# Fitting a helical minibinder to a surface of tyrosines and charges

A surface rich in tyrosine poses a double problem. The rings favor nonpolar cover, while the hydroxyl groups need hydrogen bonds to replace any water a binder displaces. Put arginines and a leucine-bearing loop nearby, and a binder must match charge and shape together.

That is the site here, on a lipocalin/cytosolic fatty-acid binding domain-containing protein from Percomorphaceae. All structures and effects below are a model's predictions, plausible but untested by experiment.

The target sequence: MGHRQSTIELKNYCSDYKLINPSHYTYRGSLNTPFPDEIGPSESGISVFTKTAGTFCRSVGVVTYDLLKNSTEENQGKLAIMFSNPFDFNLYSNLFAVGVLDINTKCDYDLYTKMYYEAEGGYLRREAKDGHLTYTSETVTITATMPDTHQPVIRVQVRQN

The starting binder, 79 residues long: MTARERVIQALYNMIAQFRQYLEEYRYYKRRGNKEMQKYYVRLMDEMVDRIPEAIFQLENPPRDLVRAFRSVHKKNLNL

Modelled complex:
């Protein structure tokens, strides 16, 4: 195995929303670099996940942020990013999902499996080889790409509707 | 039967089990049984890791084996 990291780059292009209260769940692999506690308007953050050394396991996980409206301090929902970066691309490829879920959603195994397997529920999912994602909620539009490579940089942008 | 042939047979059996878990998931989804849905999602999710890990360790795995796994996994993604 060569390099074994996946990077999530999250850019907040909103003018009136910030991302706070980050949470993560790693089913396989581990978190190396956590997202910052807050990503304010026009700010960016990076998080890095790694595969488990000496194994043939996926790097698989989900990250959430609360989406908070600055002007009212009202929580608008839970922004979620799920990714799967396998070790053998002959069997399966990179998979990712993005969305805005209910504010009470827990960042746990159930969220990971929901976003990986279920057809709907406040997110869109795609194999990286098939293209980008555009998810639109009532408040924001999330665009995302994931290269179908062993060390992807997953680029996520959030824009206010 | 060789050790390699034994591993390949075990993998075909695991893929058949993976298909069966998907059928059980669908059965309980139609009936609205959330607990059994979660149970079979966990079983399928274990196969998503175990089968590829075992196939990866084979030199030149049979193409039919690779295709069989890819087919079941694709169905599980609800595309």

The binder meets the target with its second and third helices. Each round edits the working design, meaning the best one so far.

## The target's Leu91 and Tyr92 loop

Binder Ile55, on helix 2, and Val66, on helix 3, both rest against target Leu91. Would I55F/V66I make predicted binding worse or better? Far worse. Both replacements still reach Leu91, but binder Arg70 no longer lies against it. Two larger side chains may be crowding one leucine.

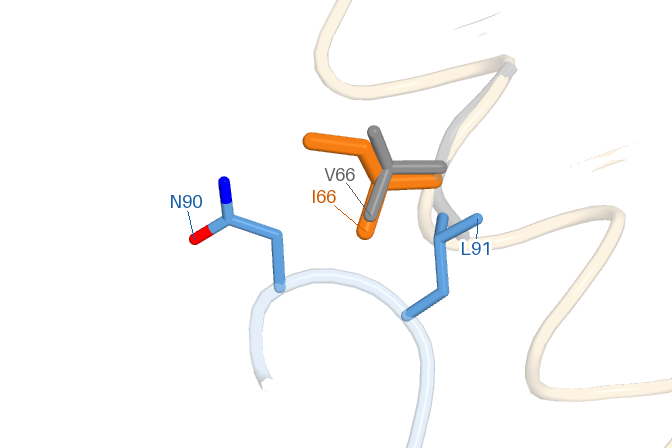
V66I beside target Asn90 and Leu91, with the old side chain in gray, the new in orange and target residues in blue. Each close-up shows one of several predicted models, with close polar atoms joined by dashes; the description keeps to bonds found in a majority of the models.

Binder Lys38 forms a salt bridge with target Asp110, while Pro52, further along helix 2, meets target Phe87, Leu91 and Tyr92. Which way does modelled affinity move with K38R/P52D? Sharply downward. The model finds no convincing placement for the binder. Arginine preserves the charge at 38, so the likelier problem is a carboxylate among nonpolar groups at 52.

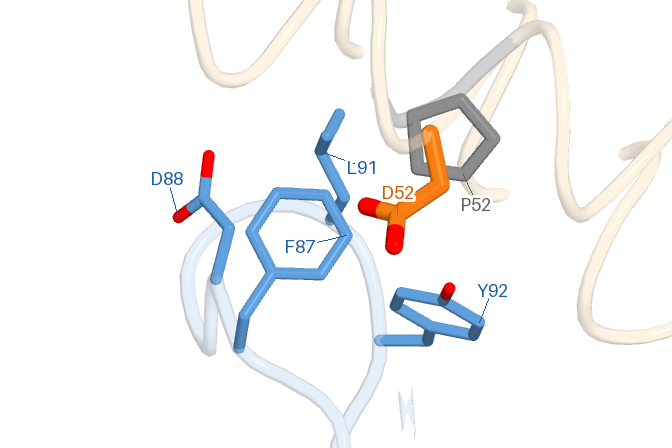
P52D, overlaid on the earlier pose, with target Phe87, Asp88, Leu91 and Tyr92.

Binder Val48 touches target Arg58, Tyr92 and Tyr117. On helix 3, His73 touches target Tyr92 and hydrogen-bonds to Tyr116, and Asn76 leans on target Tyr117. Is predicted binding impaired by V48K/H73N/N76M? Yes. Lys48 gains a hydrogen bond to target Tyr116 and Met76 stays on Tyr117, but Asn73 only grazes Tyr92, and binder Leu77 leaves Tyr116. Losing the histidine ring could be the cost, as could putting lysine beside target Arg58.

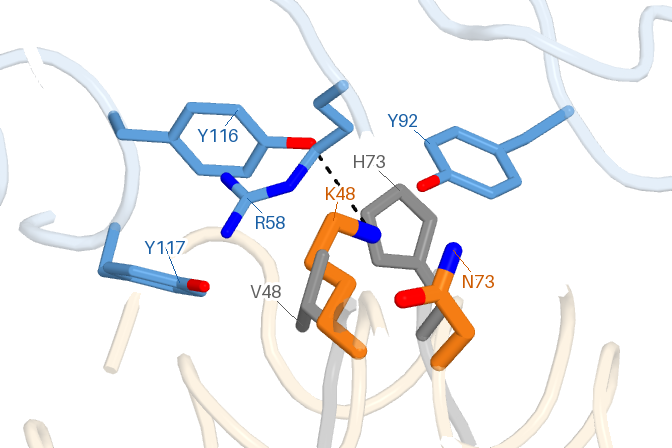
V48K and H73N among target Arg58, Tyr92, Tyr116 and Tyr117.

## Helix 2 and the tyrosine cluster

Binder Asp45 pairs with target Arg58 and hydrogen-bonds to Tyr27, Tyr109, Tyr112 and Tyr117. This round changes it along with nearby Val48 and with Asn78, a tail residue that hardly meets the target. Would D45A/V48Y/N78D be expected to weaken binding or strengthen it? Weaken it greatly, leaving no dependable complex. Alanine cannot replace the carboxylate's polar bonds, and tyrosine may be too bulky at 48.

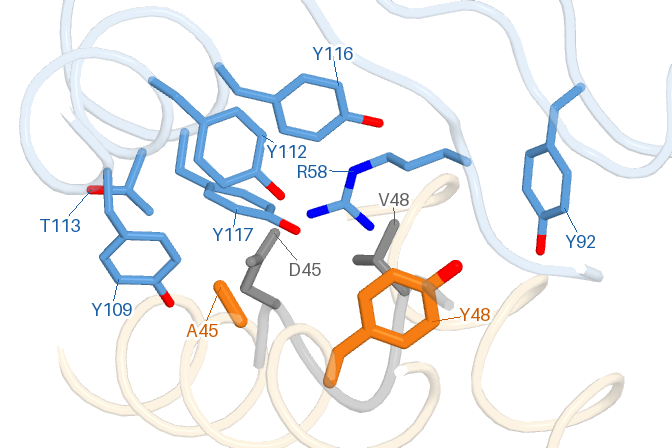
D45A and V48Y with target Arg58, Tyr92, Tyr109, Tyr112 and Tyr117.

Binder Arg42 just brushes target Tyr109, and Asn60, in a binder loop, has no lasting contact. Where does predicted affinity go with R42Q/N60D? It stays about level. Gln42 settles against Tyr109 and Asp60 stays clear of the target, suggesting that the charge at 42 is dispensable. The edits are not kept.

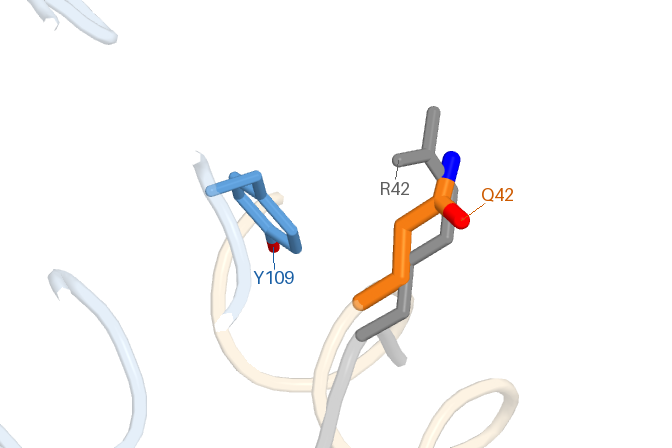
R42Q next to target Tyr109.

Binder Phe69, on helix 3, covers target Leu91 and Tyr92, while binder Lys38 and Asp45 supply salt bridges. Does K38Y/D45Y/F69W impair modelled binding? Yes, severely. No reliable arrangement emerges. Both salt bridges lose their binder partner, and the large rings probably need more room than the site offers.

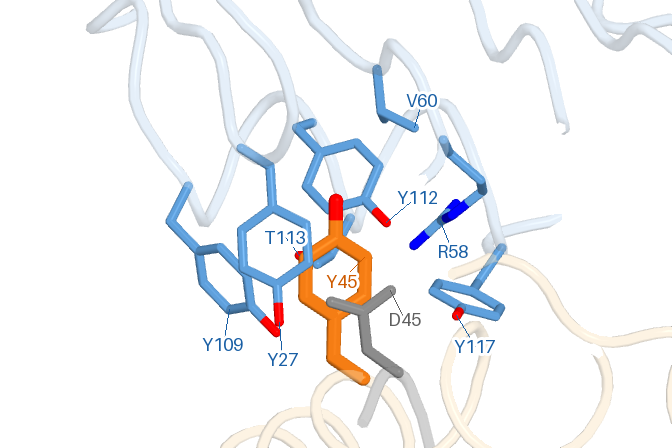
D45Y, overlaid on the earlier pose, with target Tyr27, Arg58, Tyr109, Tyr112 and Tyr117.

The binder's Phe56 lies against the target's own Phe56, Phe87 and Asp88. Would changing it and the same two charged residues, in K38I/D45R/F56Y, hurt or help predicted binding? It hurts badly, and the binder has no clear position. Arginine at 45 would face target Arg58, plausibly turning attraction into repulsion.

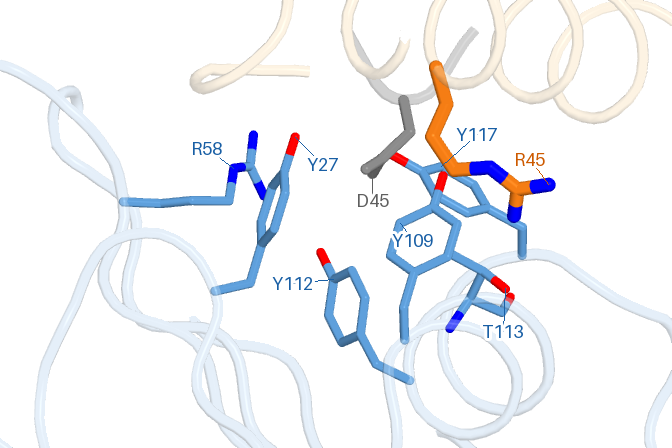
D45R with target Arg58, Tyr27, Tyr109, Tyr112 and Tyr117.

Binder Tyr25, on helix 1, skims target Glu118. Binder Val41 sits on target Thr113 and Tyr117, and binder Arg70 touches Leu91 and hydrogen-bonds to the backbone of target Asn90. In which direction does Y25D/V41A/R70G send computed affinity? Steeply down, with no trustworthy complex to inspect. The smaller side chains probably give up packing, and glycine may also loosen helix 3.

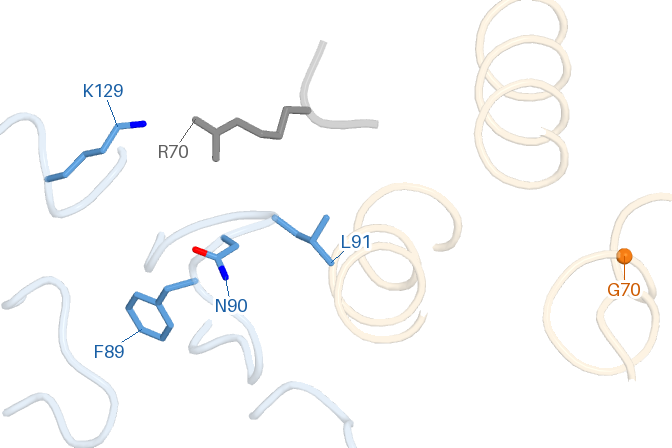
R70G, overlaid on the earlier pose, near target Phe89, Asn90, Leu91 and Lys129.

Next, larger aromatics replace binder Asp45 in the tyrosine cluster, Phe56 by the target's loop, and the lightly engaged Asn78. Is binding expected to suffer with D45W/F56W/N78Y? Yes, heavily. The model cannot settle on a docking. Tryptophan seems a poor substitute for a compact acceptor of hydrogen bonds, though the other edits may contribute.

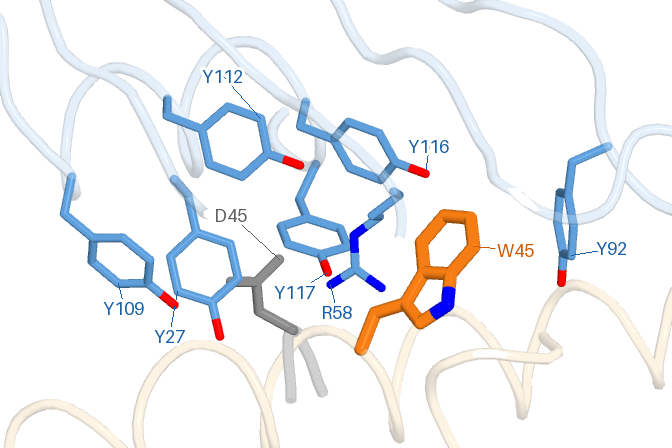
D45W amid target Arg58 and tyrosines including Tyr109, Tyr112 and Tyr117.

## The flanks at Leu91 and Tyr117

Binder Ile55 and Asn76 touch target Leu91 and Tyr117, respectively. Would I55F/N76M make a worse or a better binder in the model? A much worse one, without a credible bound position. Both rounds containing Phe55 have fared badly, which suggests limited room there, although neither tests it alone.

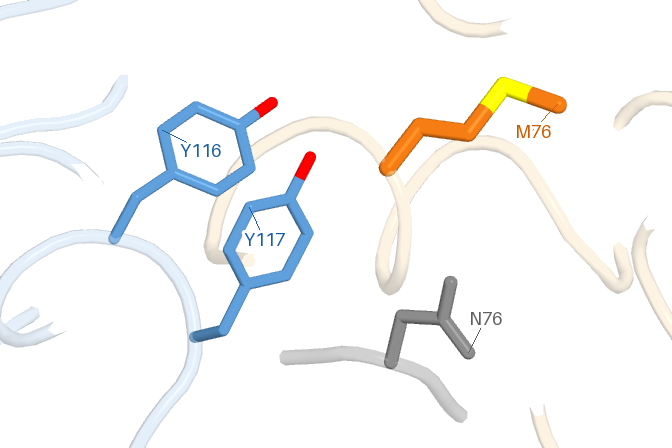
N76M, overlaid on the earlier pose, beside target Tyr116 and Tyr117.

Binder Pro52 and Val66 share target Leu91, with Asn76 over at target Tyr117. Which way does predicted affinity move with P52A/V66I/N76M? Upward, and this becomes the working design. Ala52 rests on target Tyr92, Ile66 on Leu91 and Met76 on Tyr117. Binder Asp49 takes over the hydrogen bond to target Tyr27 from Asp45, and binder His73 adds packing against Tyr116.

Isoleucine and methionine may offer better nonpolar cover, and alanine generally suits a helix. Both Ile66 and Met76 also appear in losing rounds, so any benefit seems to depend on the accompanying edits.

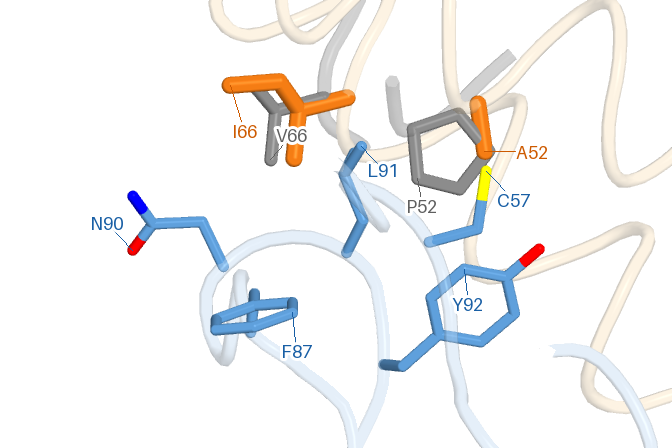
P52A and V66I with target Cys57, Phe87, Asn90, Leu91 and Tyr92.

Binder Tyr25 now has no regular contact, Lys38 still pairs with target Asp110, and Ala52 meets target Tyr92. Is modelled binding impaired by Y25H/K38R/A52P? No, it is roughly preserved. His25 stays free, Arg38 keeps the salt bridge, and Pro52 touches Leu91 and Tyr92, although binder His73 lets go of target Tyr116. Removing proline therefore may not explain the previous gain. The working design stays as it is.

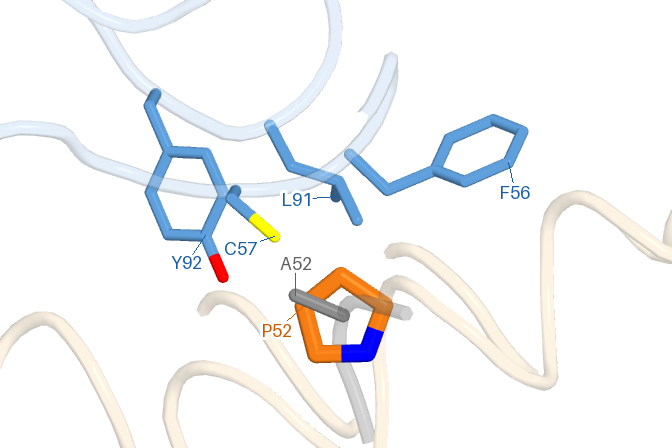
A52P near target Phe56, Cys57, Leu91 and Tyr92.

The binder's terminal Leu79 lies on target Tyr117 and makes backbone hydrogen bonds with Tyr117 and Ala119. Binder Asp45 and His73 still engage their tyrosines. Would D45F/H73Y/L79F worsen or improve predicted binding? Worsen it greatly, and no well-defined complex remains. Phenylalanine offers neither charge nor hydrogen bonding at 45, a likely cause, though the other rings could also clash.

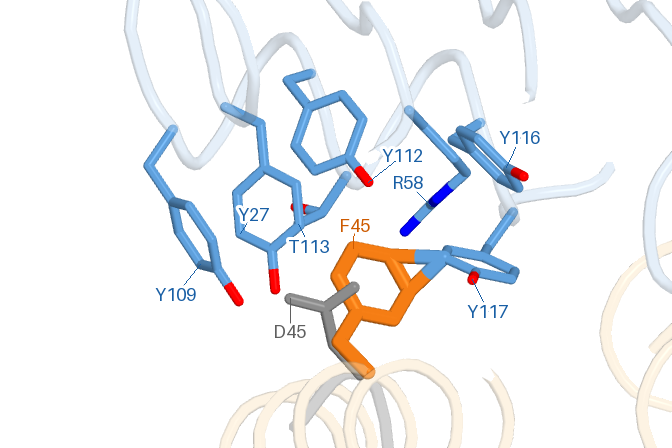
D45F facing target Tyr27, Arg58, Tyr109, Tyr112 and Tyr117.

Binder Val41 touches target Thr113, Arg70 bonds to the target's Asn90 backbone, and Met76 covers target Tyr117. Where does computed affinity head with V41T/R70N/M76W? Far downward. Each replacement keeps its partner, but the binder shifts, and its Leu79 loses hold of target Tyr117 and Ala119. Bulky tryptophan may be displacing the nearby tail.

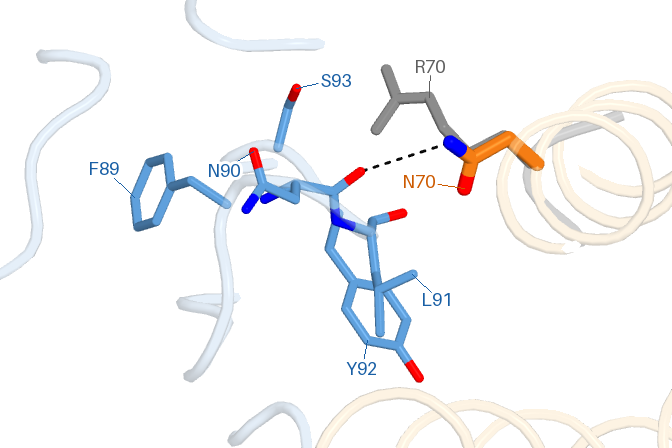
R70N beside the target loop from Phe89 to Ser93.

Binder Ile66 and Phe69 both cover target Leu91, and Leu79 holds the tail against target Tyr117. Does I66V/F69R/L79R damage predicted binding? Yes, drastically, and the binder cannot be placed with confidence. Since the starting design accommodates Val66, suspicion falls on the arginines, which bring charge to nonpolar contacts.

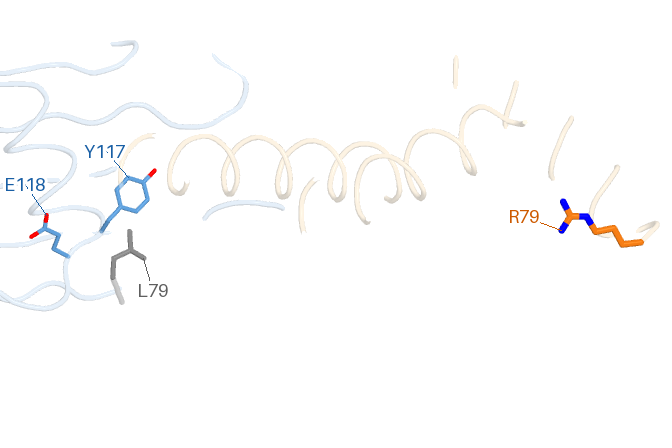
L79R, overlaid on the earlier pose, by target Tyr117 and Glu118.

## The end of helix 2 and the residues behind the interface

In the working design, Arg42 lies against target Tyr109, and binder Phe56 against target Phe56 and Asp88. Would R42Q/F56L make modelled binding worse or better? Better, and both edits carry forward. Gln42 stays on Tyr109, while Leu56 trades target Phe56 for Leu91. Binder Glu53 gains a salt bridge to target Arg28, and binder Ala52 reaches target Cys57.

An earlier round containing R42Q changed little, so a better fit of leucine against the loop is a reasonable guess, though that edit is not isolated.

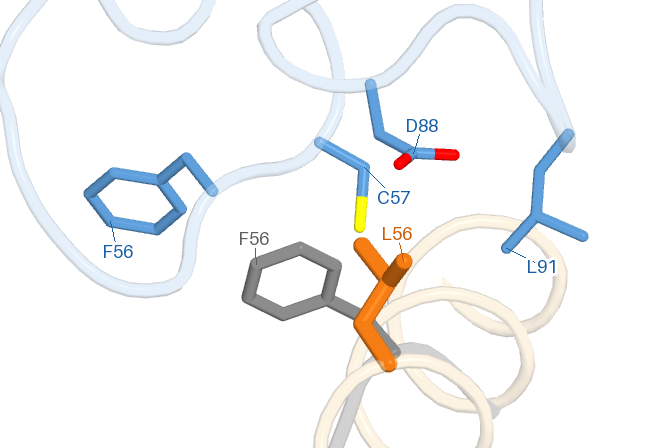
F56L with target Phe56, Cys57, Asp88 and Leu91.

Binder Ala52 now nestles against target Cys57 and Tyr92, while Ser71, on helix 3, has no consistent partner. Which way does expected affinity move with A52D/S71A? A long way down. Ala71 stays unengaged and Asp52 still touches Tyr92, but binder Val48 and Asp49 lose their hydrogen bonds to that tyrosine, and Leu56 leaves target Leu91. As with P52D, the cost of burying a charge is a plausible explanation.

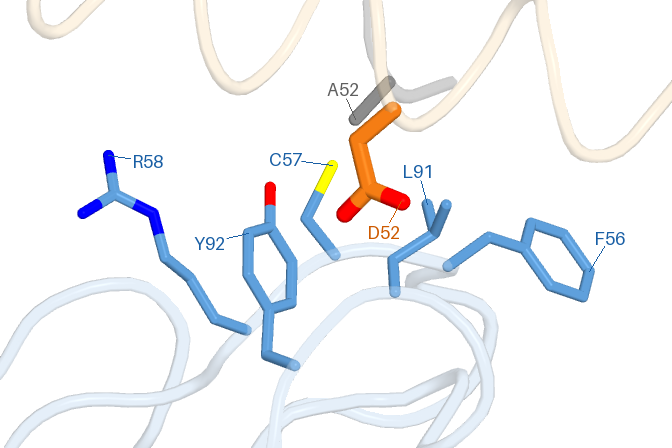
A52D among target Phe56, Cys57, Arg58, Leu91 and Tyr92.

Binder Phe18, on helix 1, and Ser71 and Lys75, on helix 3, make no sustained contact with the target. Is predicted binding impaired by F18L/S71A/K75R? Not at all; it improves, and the edits are kept. The new residues also stay off the target, though binder Leu77 gains contact with target Leu95. The contacts do not clearly explain the gain, which may reflect helix stability or internal packing.

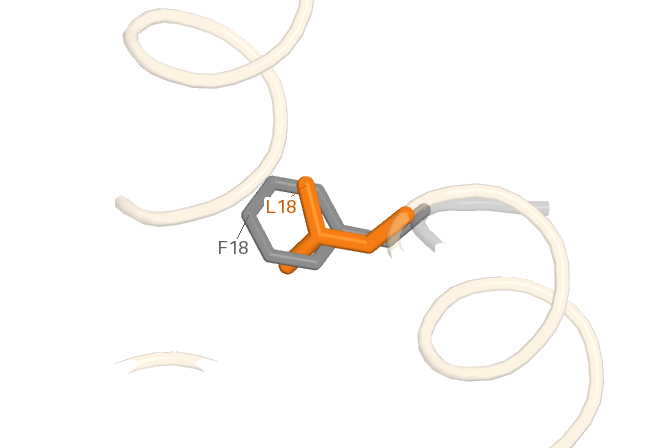
F18L in the binder, with no target residue close enough to show.

## What this target wants

That last design is the best overall, and is predicted to bind far better than the start. It carries F18L/R42Q/P52A/F56L/V66I/S71A/K75R/N76M.

The final sequence: MTARERVIQALYNMIAQLRQYLEEYRYYKRRGNKEMQKYYVQLMDEMVDRIAEAILQLENPPRDLIRAFRAVHKRMLNL

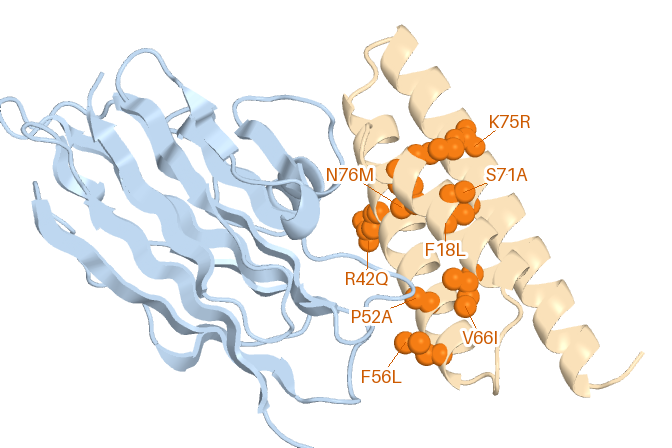
The final complex, with the target in pale blue, the binder in pale orange and side chains that differ from the start as orange spheres.

The predictions favor an acidic stripe along binder helix 2. Asp45 joins target Arg58, Tyr109, Tyr112 and Tyr117, and every round that replaces it fares far worse, though always alongside other edits. Binder Asp49 and Glu53 extend the stripe to target Arg28. At binder position 38, either lysine or arginine can pair with target Asp110.

Around target Leu91 and Tyr92, the model prefers close nonpolar cover from binder Val48, Ile55, Leu56, Ile66 and Phe69, with alanine or proline at 52. Binder Arg70 and His73 add hydrogen bonds to the target's Asn90 backbone and Tyr116. Binder Met76, Leu77 and Leu79 cover the patch formed by target Leu95, Tyr116 and Tyr117, where the tail also bonds through its backbone.

The predictions argue against binder edits that remove the aspartate at 45 or introduce one at 52. More tentatively, they disfavor large rings at 55 and 76, positive charges at 48, 69 and 79, and shorter side chains at 70 and 73. They favor keeping the polar center intact and making modest changes around and behind it.